# Substitutions in a minibinder against GreA

The surface this binder covers on the transcription elongation factor GreA, from Bacillota, spans helices, strands and loops and mixes charged side chains with nonpolar ones. The binder is a helical miniprotein of 67 residues.

Target sequence: MAEKRSMLTEEGLKKLEKQLENLKSVRRIEVAQRIKQAIDFGDISENSEYDDAKNEQAFIEGEILRLEKILRESDVIDTKSDGSGVVRLGNTVIIRDMEFEEDEKYTLVGSAEADVTDGKISNESPVGAAIMGHKAGDLVSIKVPAGVVKYKIIEVK

Starting binder: SEREREARRKAAYLRRELRELLKRDDVSPEERREYYRQFRKEILAWDVPKPEYEEAERLLRAARRRR

Folding the sequences together gives this model.
């Protein structure tokens, strides 16, 4: 199959299901109401509220289709380390920001599950891509316009 | 793609937040360091298109240089 299956943690699966329900039962309904109100005021050809609402509707509908596909074609991944110390998708890693000398804990996930505020980074993010396949003890570097940001991989769980 | 649209929205939000931070004169050095750390983490952890990531990084550097 040309399309790859999404690799989700069990927690990620549940979160995406909640997101999908919110889009369908809350946001889809809200944007439909915004469009109706804009139409009820007339002159929709020059109504920026109508245009904004239609753009948001298209985003919501596209997101629903995306999430439905991901959930239909997903596999649950094991979040436990295999003991090799190599960073793989699903692992939780502790990395040290070498500038601030502070440890950061992340679970490496696919883009569909990524949420930085929950400590889940995409394997396609600058940090995630840089640490993927490296081992505990490795020093990895990310080039940014201001120079280089260095992380040390402390632990792979 | 939908991920690119989401990333562009996040980048725009980060740029707006960073510009507001640059306007403030009442932020302590410790608060400024923590804002820099948090925003750098978000920029580097987010899958953000390169042009918007670079602009956010430029603003972040400017914000850090203030006292």
């Amino acid at each position: 199959m040309a399309e790859k299956r999404s690799m989700l943690t069990e927690e990620g699966l549940k979160k995406l299901e909640k997101q999908l329900e919110n889009l369908k039962s809350v946001r889809r309904i809200e944007v439909a109401q915004r469009i109706k109100q804009a139409i009820d005021f007339g002159d929709i050809s020059e109504n920026s509220e109508y245009d904004d609402a239609k753009n948001e509707q298209a985003f919501i509908e596209g997101e629903i289709l995306r999430l439905e596909k991901i959930l239909r074609e997903s596999d649950v991944i094991d979040t436990k380390s295999d003991g090799s110390g190599v960073v793989r998708l699903g692992n939780t890693v502790i990395i040290r920001d070498m500038e601030f000398e502070e440890d950061e804990k992340y679970t490496l996930v696919g883009s569909a599950e990524a949420d930085v505020t929950d400590g889940k980074i995409s394997n396609e993010s600058p940090v995630g891509a840089a640490i993927m396949g490296h081992k505990a003890g490795d020093l990895v570097s990310i080039k940014v316009p201001a120079g280089v940001v260095k992380y040390k991989i402390i632990e792979v769980k | 793609s939908e991920r690119e649209r989401e990333a562009r929205r996040k980048a725009a939000y980060l740029r707006r937040e960073l510009r507001e931070l640059l306007k403030r004169d009442d932020v302590s050095p410790e608060e400024r360091r923590e804002y820099y750390r948090q925003f750098r983490k978000e920029i580097l952890a987010w899958d953000v298109p390169k042009p918007e990531y670079e602009e956010a990084e430029r603003l972040l550097r400017a914000a850090r240089r203030r006292r």

All structures and binding outcomes here are computed, and none has been checked by experiment.

## Trial 1: Glu2→Arg

Imagine the starting binder with only Glu2→Arg, in helix 1. How would its affinity compare?

Prediction: Comparable affinity. Neither version has a reliable pose, so contacts cannot explain why the charge reversal is neutral. The start remains the running best.

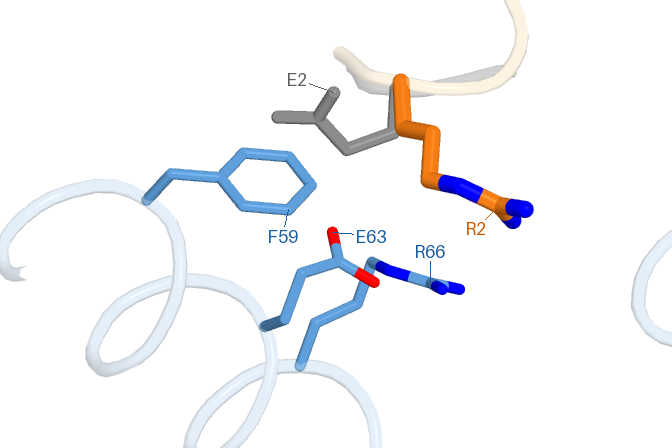
Glu2→Arg near target Phe59, Glu63 and Arg66, with the old binder laid onto the new pose (old side chain gray, new orange, target residues blue). These views use one predicted model apiece and draw its polar contacts as dashes; only those that persist from model to model count as bonds in the text.

## Trial 2: Arg9→Lys

How would binding shift if helix 1 took on Arg9→Lys?

Prediction: It would probably not shift. The positive charge is preserved, and the binder's placement stays uncertain. Arg9 is retained.

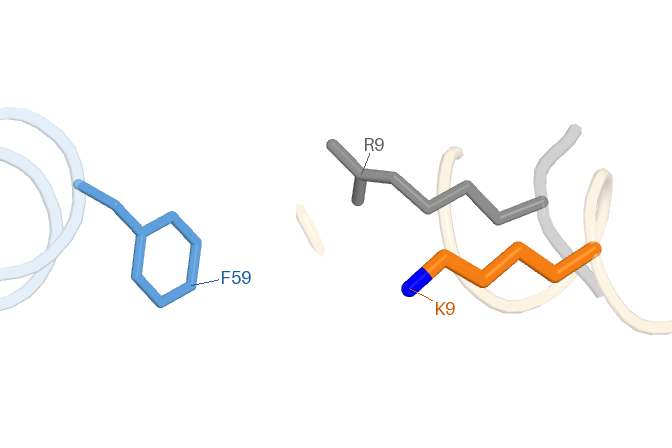
Arg9→Lys near target Phe59.

## Trial 3: Trp46→Leu

Would Trp46→Leu, in the loop after helix 2, mature affinity?

Prediction: Yes, modelled affinity rises. The binder now adopts a credible pose, with Leu46 just grazing target Ser125 and Pro126. So little contact suggests that removing the bulky indole may matter more than anything leucine adds. This becomes the running best.

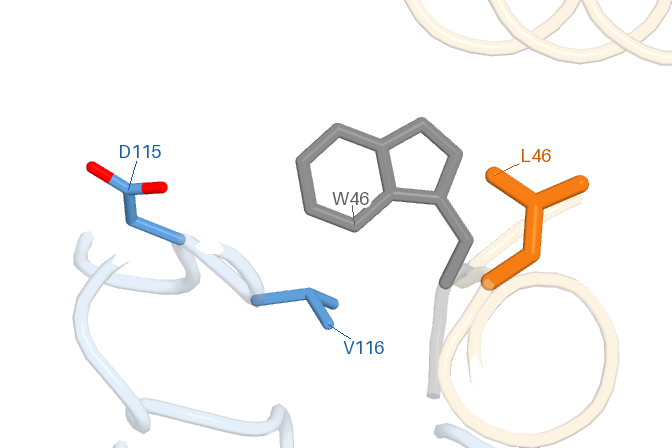
Trp46→Leu near target Asp115 and Val116.

## Trial 4: Lys41→Arg

Suppose the running best differs only by Lys41→Arg, in helix 2. How would affinity compare?

Prediction: Lower affinity. Lys41 rests against target Glu104, whereas the arginine variant has no dependable pose. The charge is the same, so the broader guanidinium group may fit poorly. Lys41 stays.

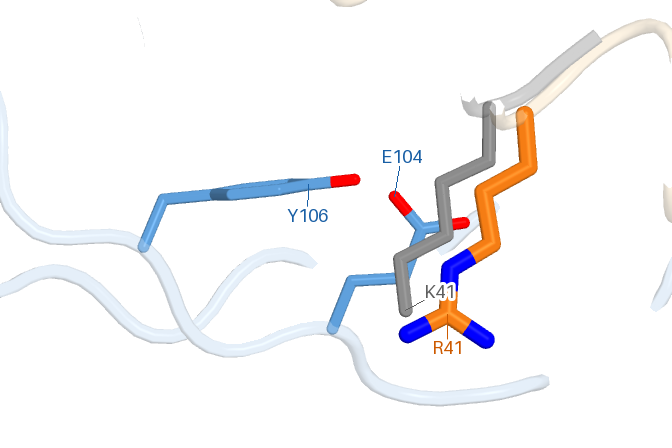
Lys41→Arg near target Glu104 and Tyr106.

## Trial 5: Ala45→Leu

How would binding respond to Ala45→Leu, in helix 2?

Prediction: It would likely weaken. Alanine's methyl group sits against target Val116. Leucine leaves the pose uncertain, perhaps by crowding a close fit, and is dropped.

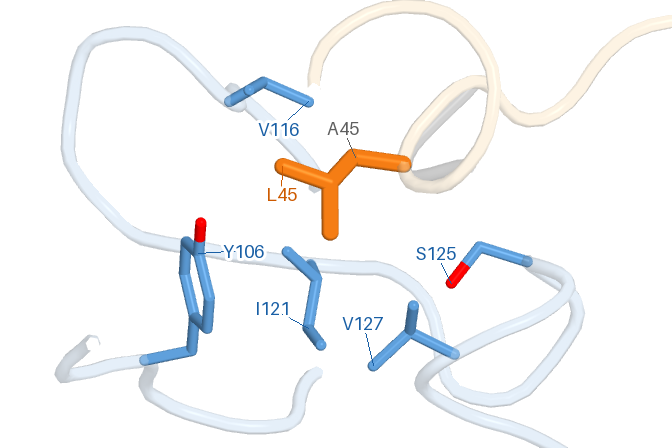
Ala45→Leu near target Tyr106, Val116, Ile121, Ser125 and Val127.

## Trial 6: Lys50→Leu

Is Lys50→Leu, in helix 3, an affinity-maturing substitution?

Prediction: No, it erodes predicted affinity. Lys50 has no consistent target partner, yet the variant cannot be placed reliably. The contacts do not explain this, and lysine stays.

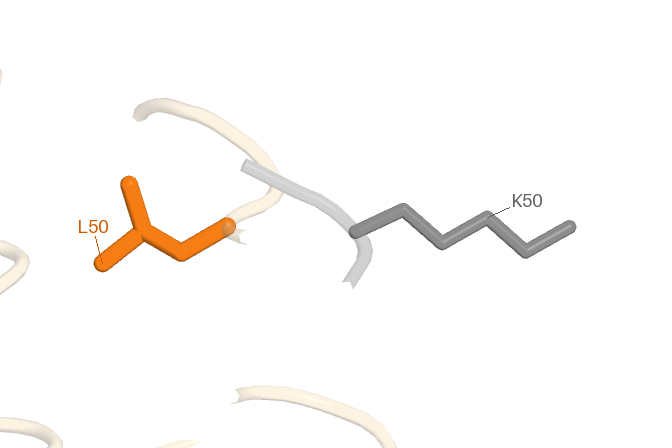
Lys50→Leu, with the variant laid onto the earlier pose and no target residue close enough to draw.

## Trial 7: Glu57→Met

Picture the running best with Glu57→Met, in helix 3. Where would its affinity stand?

Prediction: Lower than before. Glu57 lies against target Val144 and Pro145. Methionine might seem suited to these nonpolar neighbours, but the pose becomes doubtful, for no reason evident in the contacts. Glu57 remains.

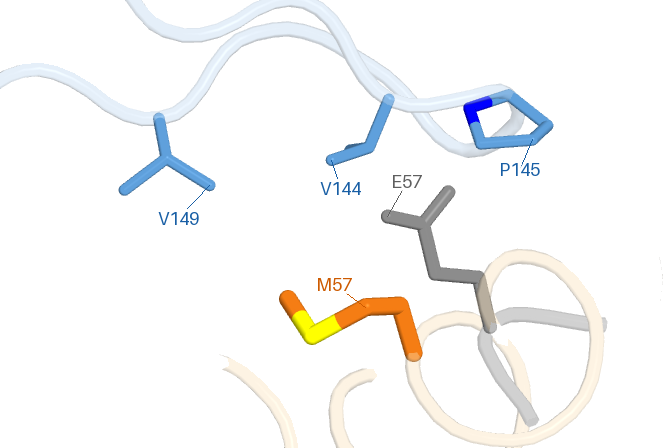
Glu57→Met near target Val144, Pro145 and Val149.

## Trial 8: Arg40→Leu

How would binding change if helix 2 took on Arg40→Leu?

Prediction: It would likely weaken greatly. Arg40 forms salt bridges with target Asp97 and Glu99 while touching target Phe100 and Val149. Leucine cannot pair with those acids, which plausibly explains why no clear pose survives. Arg40 stays.

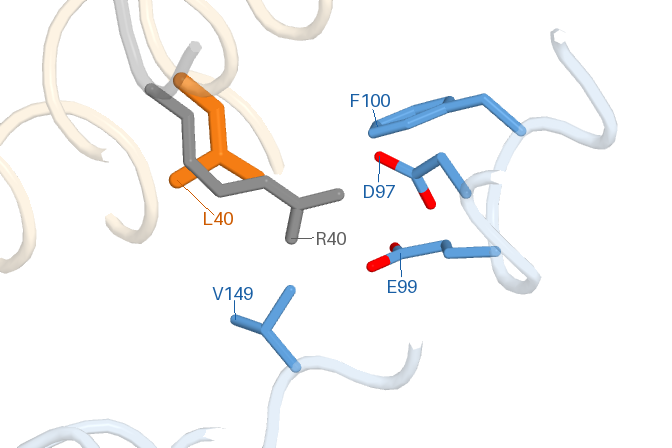
Arg40→Leu near target Asp97, Glu99, Phe100 and Val149.

## Trial 9: Tyr36→Gln

Would Tyr36→Gln, in helix 2, count as affinity maturation?

Prediction: No, computed affinity falls sharply. Tyr36 leans on target Phe100. Flexible, polar glutamine probably cannot replace that ring contact, and the pose is unresolved. The substitution is discarded.

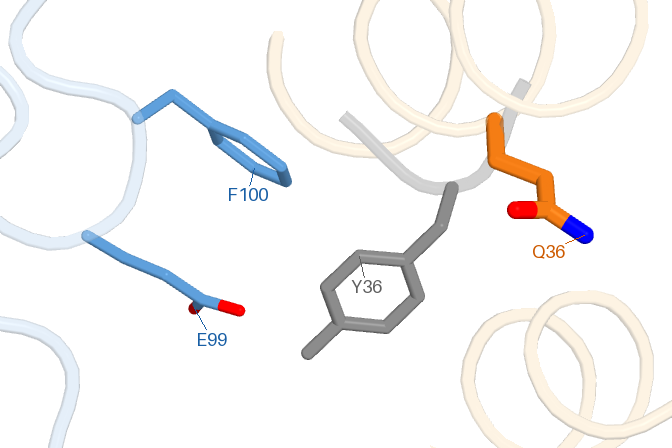
Tyr36→Gln near target Glu99 and Phe100.

## Trial 10: Asp47→Glu

Imagine changing only the binder's loop, by Asp47→Glu. How would affinity compare?

Prediction: Much lower affinity. Asp47 hydrogen-bonds to target Ser111 and Ser122, close to the like-charged target Glu124. The variant lacks a trustworthy pose. Its extra methylene may misalign those bonds or worsen the repulsion. Asp47 is kept.

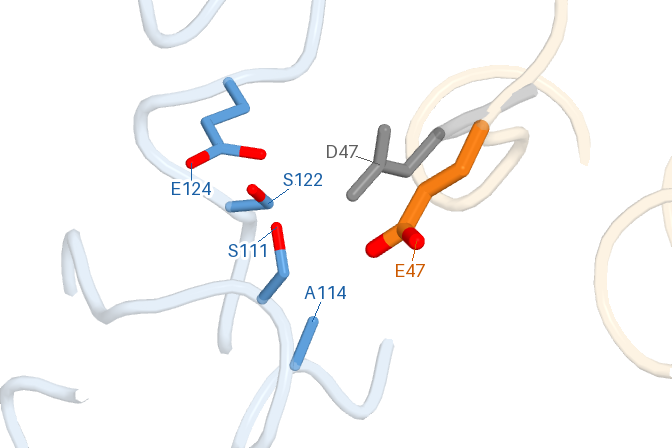
Asp47→Glu near target Ser111, Ala114, Ser122 and Glu124.

## Trial 11: Tyr36→Val

What would Tyr36→Val, in helix 2, do to binding?

Prediction: It would likely weaken it. Tyrosine's contact with target Phe100 gives way to an uncertain pose. Valine is nonpolar but short, and its result alongside glutamine's suggests that the ring's broad surface matters. Tyr36 stays.

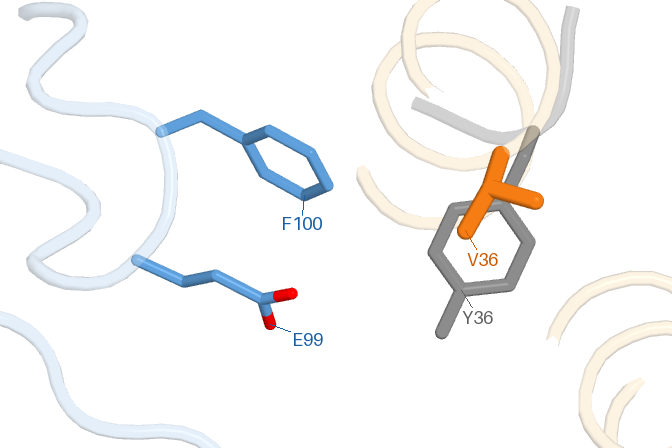
Tyr36→Val near target Glu99 and Phe100.

## Trial 12: Tyr53→Ile

Would Tyr53→Ile, in helix 3, mature affinity?

Prediction: No, expected affinity stays flat. Both side chains contact target Pro126, so an aromatic ring appears dispensable here. The running best is unchanged.

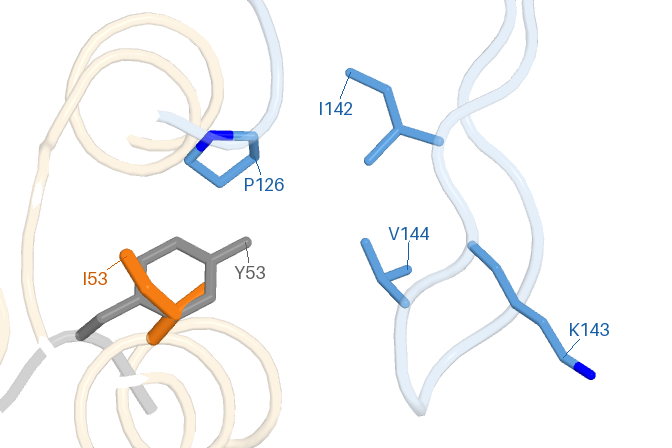
Tyr53→Ile near target Pro126, Ile142, Lys143 and Val144.

## Trial 13: Arg40→Tyr

Suppose the only difference is Arg40→Tyr, in helix 2. How would affinity compare?

Prediction: Far lower affinity. Tyrosine could in principle meet target Phe100, but no convincing pose emerges. Like leucine, it cannot form salt bridges with target Asp97 and Glu99, which points to a need for positive charge. Arg40 remains.

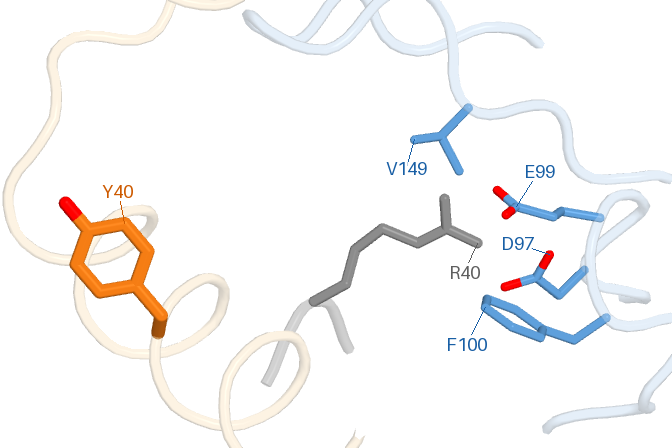
Arg40→Tyr, with the variant laid onto the earlier pose, near target Asp97, Glu99, Phe100 and Val149.

## Trial 14: Arg61→Ala

How would binding shift if helix 3 took on Arg61→Ala?

Prediction: It would probably strengthen greatly. Both residues touch target Ala146, but small, helix-favoring alanine may let the binder seat better. Elsewhere, binder Glu2 gains a salt bridge with target Arg27, and binder Arg5 gains one with target Glu56, though it also nears the like-charged Arg27. This is the new running best.

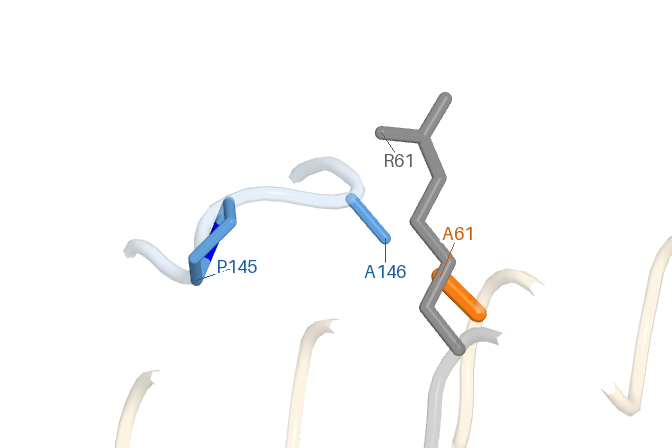
Arg61→Ala near target Pro145 and Ala146.

## Trial 15: Tyr53→Leu

Is Tyr53→Leu, in helix 3, an affinity-maturing substitution?

Prediction: Yes, modelled affinity rises by a wide margin. Leucine keeps tyrosine's contact with target Pro126. Binder Arg3 gains a salt bridge with target Asp115, and binder Ala61 reaches target Pro145. Meanwhile, binder Leu44, Glu54 and Glu57 lose packing against target Val127, Pro145 and Val144, respectively.

Leucine's shape may permit a favorable resettling. Isoleucine was neutral, but it was tried before Arg61→Ala, so either branching or background could account for the difference. Leu53 is carried forward.

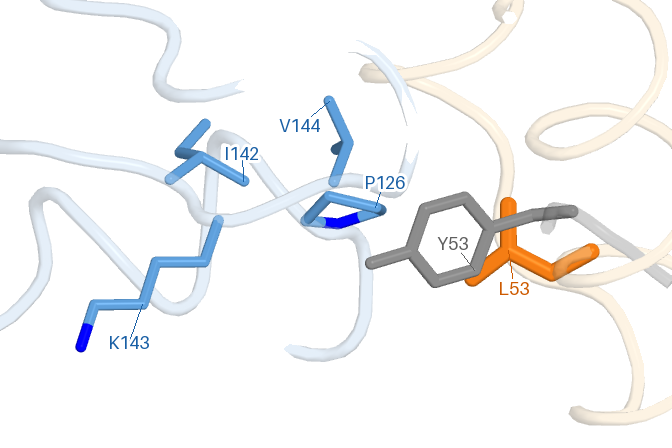
Tyr53→Leu near target Pro126, Ile142, Lys143 and Val144.

## Trial 16: Arg3→Lys

Picture the running best with Arg3→Lys, in helix 1. Where would its affinity stand?

Prediction: Roughly unchanged. Lysine preserves the salt bridge with target Asp115, which may be what counts here. It also approaches the like-charged target Lys15, while binder Glu2 gains contact with target Phe59. Arg3 stays.

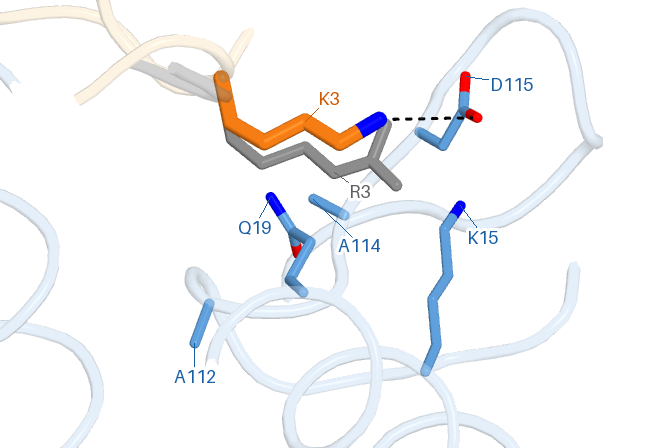
Arg3→Lys near target Lys15, Gln19, Ala112, Ala114 and Asp115.

## Trial 17: Arg37→Phe

How would binding respond to Arg37→Phe, in helix 2?

Prediction: It would likely weaken. Arg37 touches target Phe100 and forms a salt bridge with target Glu102. Phenylalanine contacts both, plus target Asp97, but offers the acids no countercharge, which is a plausible cost. Binder Leu44 also loses contact with target Tyr151, although binder Arg5 moves clear of target Arg27. Arg37 is retained.

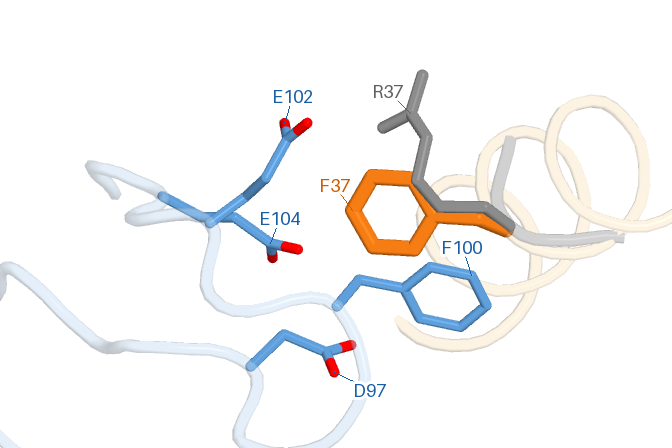
Arg37→Phe near target Asp97, Phe100, Glu102 and Glu104.

## The resulting design

The overall best comes from trial 15 and combines Trp46→Leu, Tyr53→Leu and Arg61→Ala. It has a well-defined modelled interface and is predicted to bind far better than the start.

Final binder: SEREREARRKAAYLRRELRELLKRDDVSPEERREYYRQFRKEILALDVPKPELEEAERLLAAARRRR

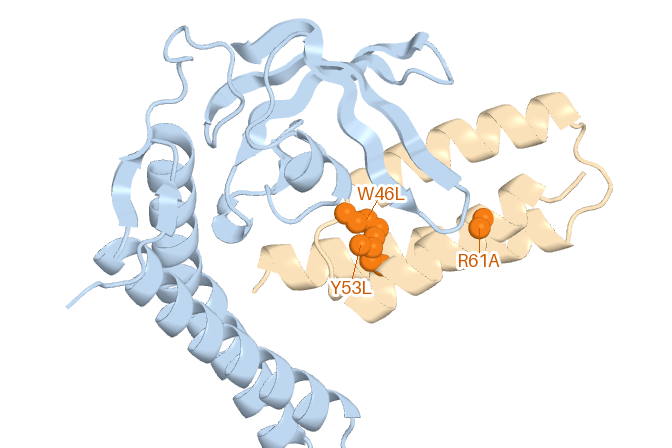
The final complex, with the target pale blue, the binder pale orange and side chains that differ from the start as orange spheres.

## What GreA wants from a binder

The predictions favor a helix 2 that surrounds target Phe100 and complements the nearby acids, with arginine at binder positions 37 and 40 and a tyrosine ring at 36. Binder Leu44, never varied, supplies nonpolar contact with target Pro126, Ile142, Val149 and Tyr151. In the binder's loop, short Asp47 suits target Ser111 and Ser122. Helix 1 adds salt bridges, with arginine or lysine serving at position 3.

The predictions also favor modest side chains where the binder meets the target's nonpolar residues: leucine at 46 and 53, and alanine at 45 and 61. They argue against removing the charge at 37 or 40, losing the ring at 36, enlarging Lys41, Ala45 or Asp47, and making Lys50 or Glu57 hydrophobic.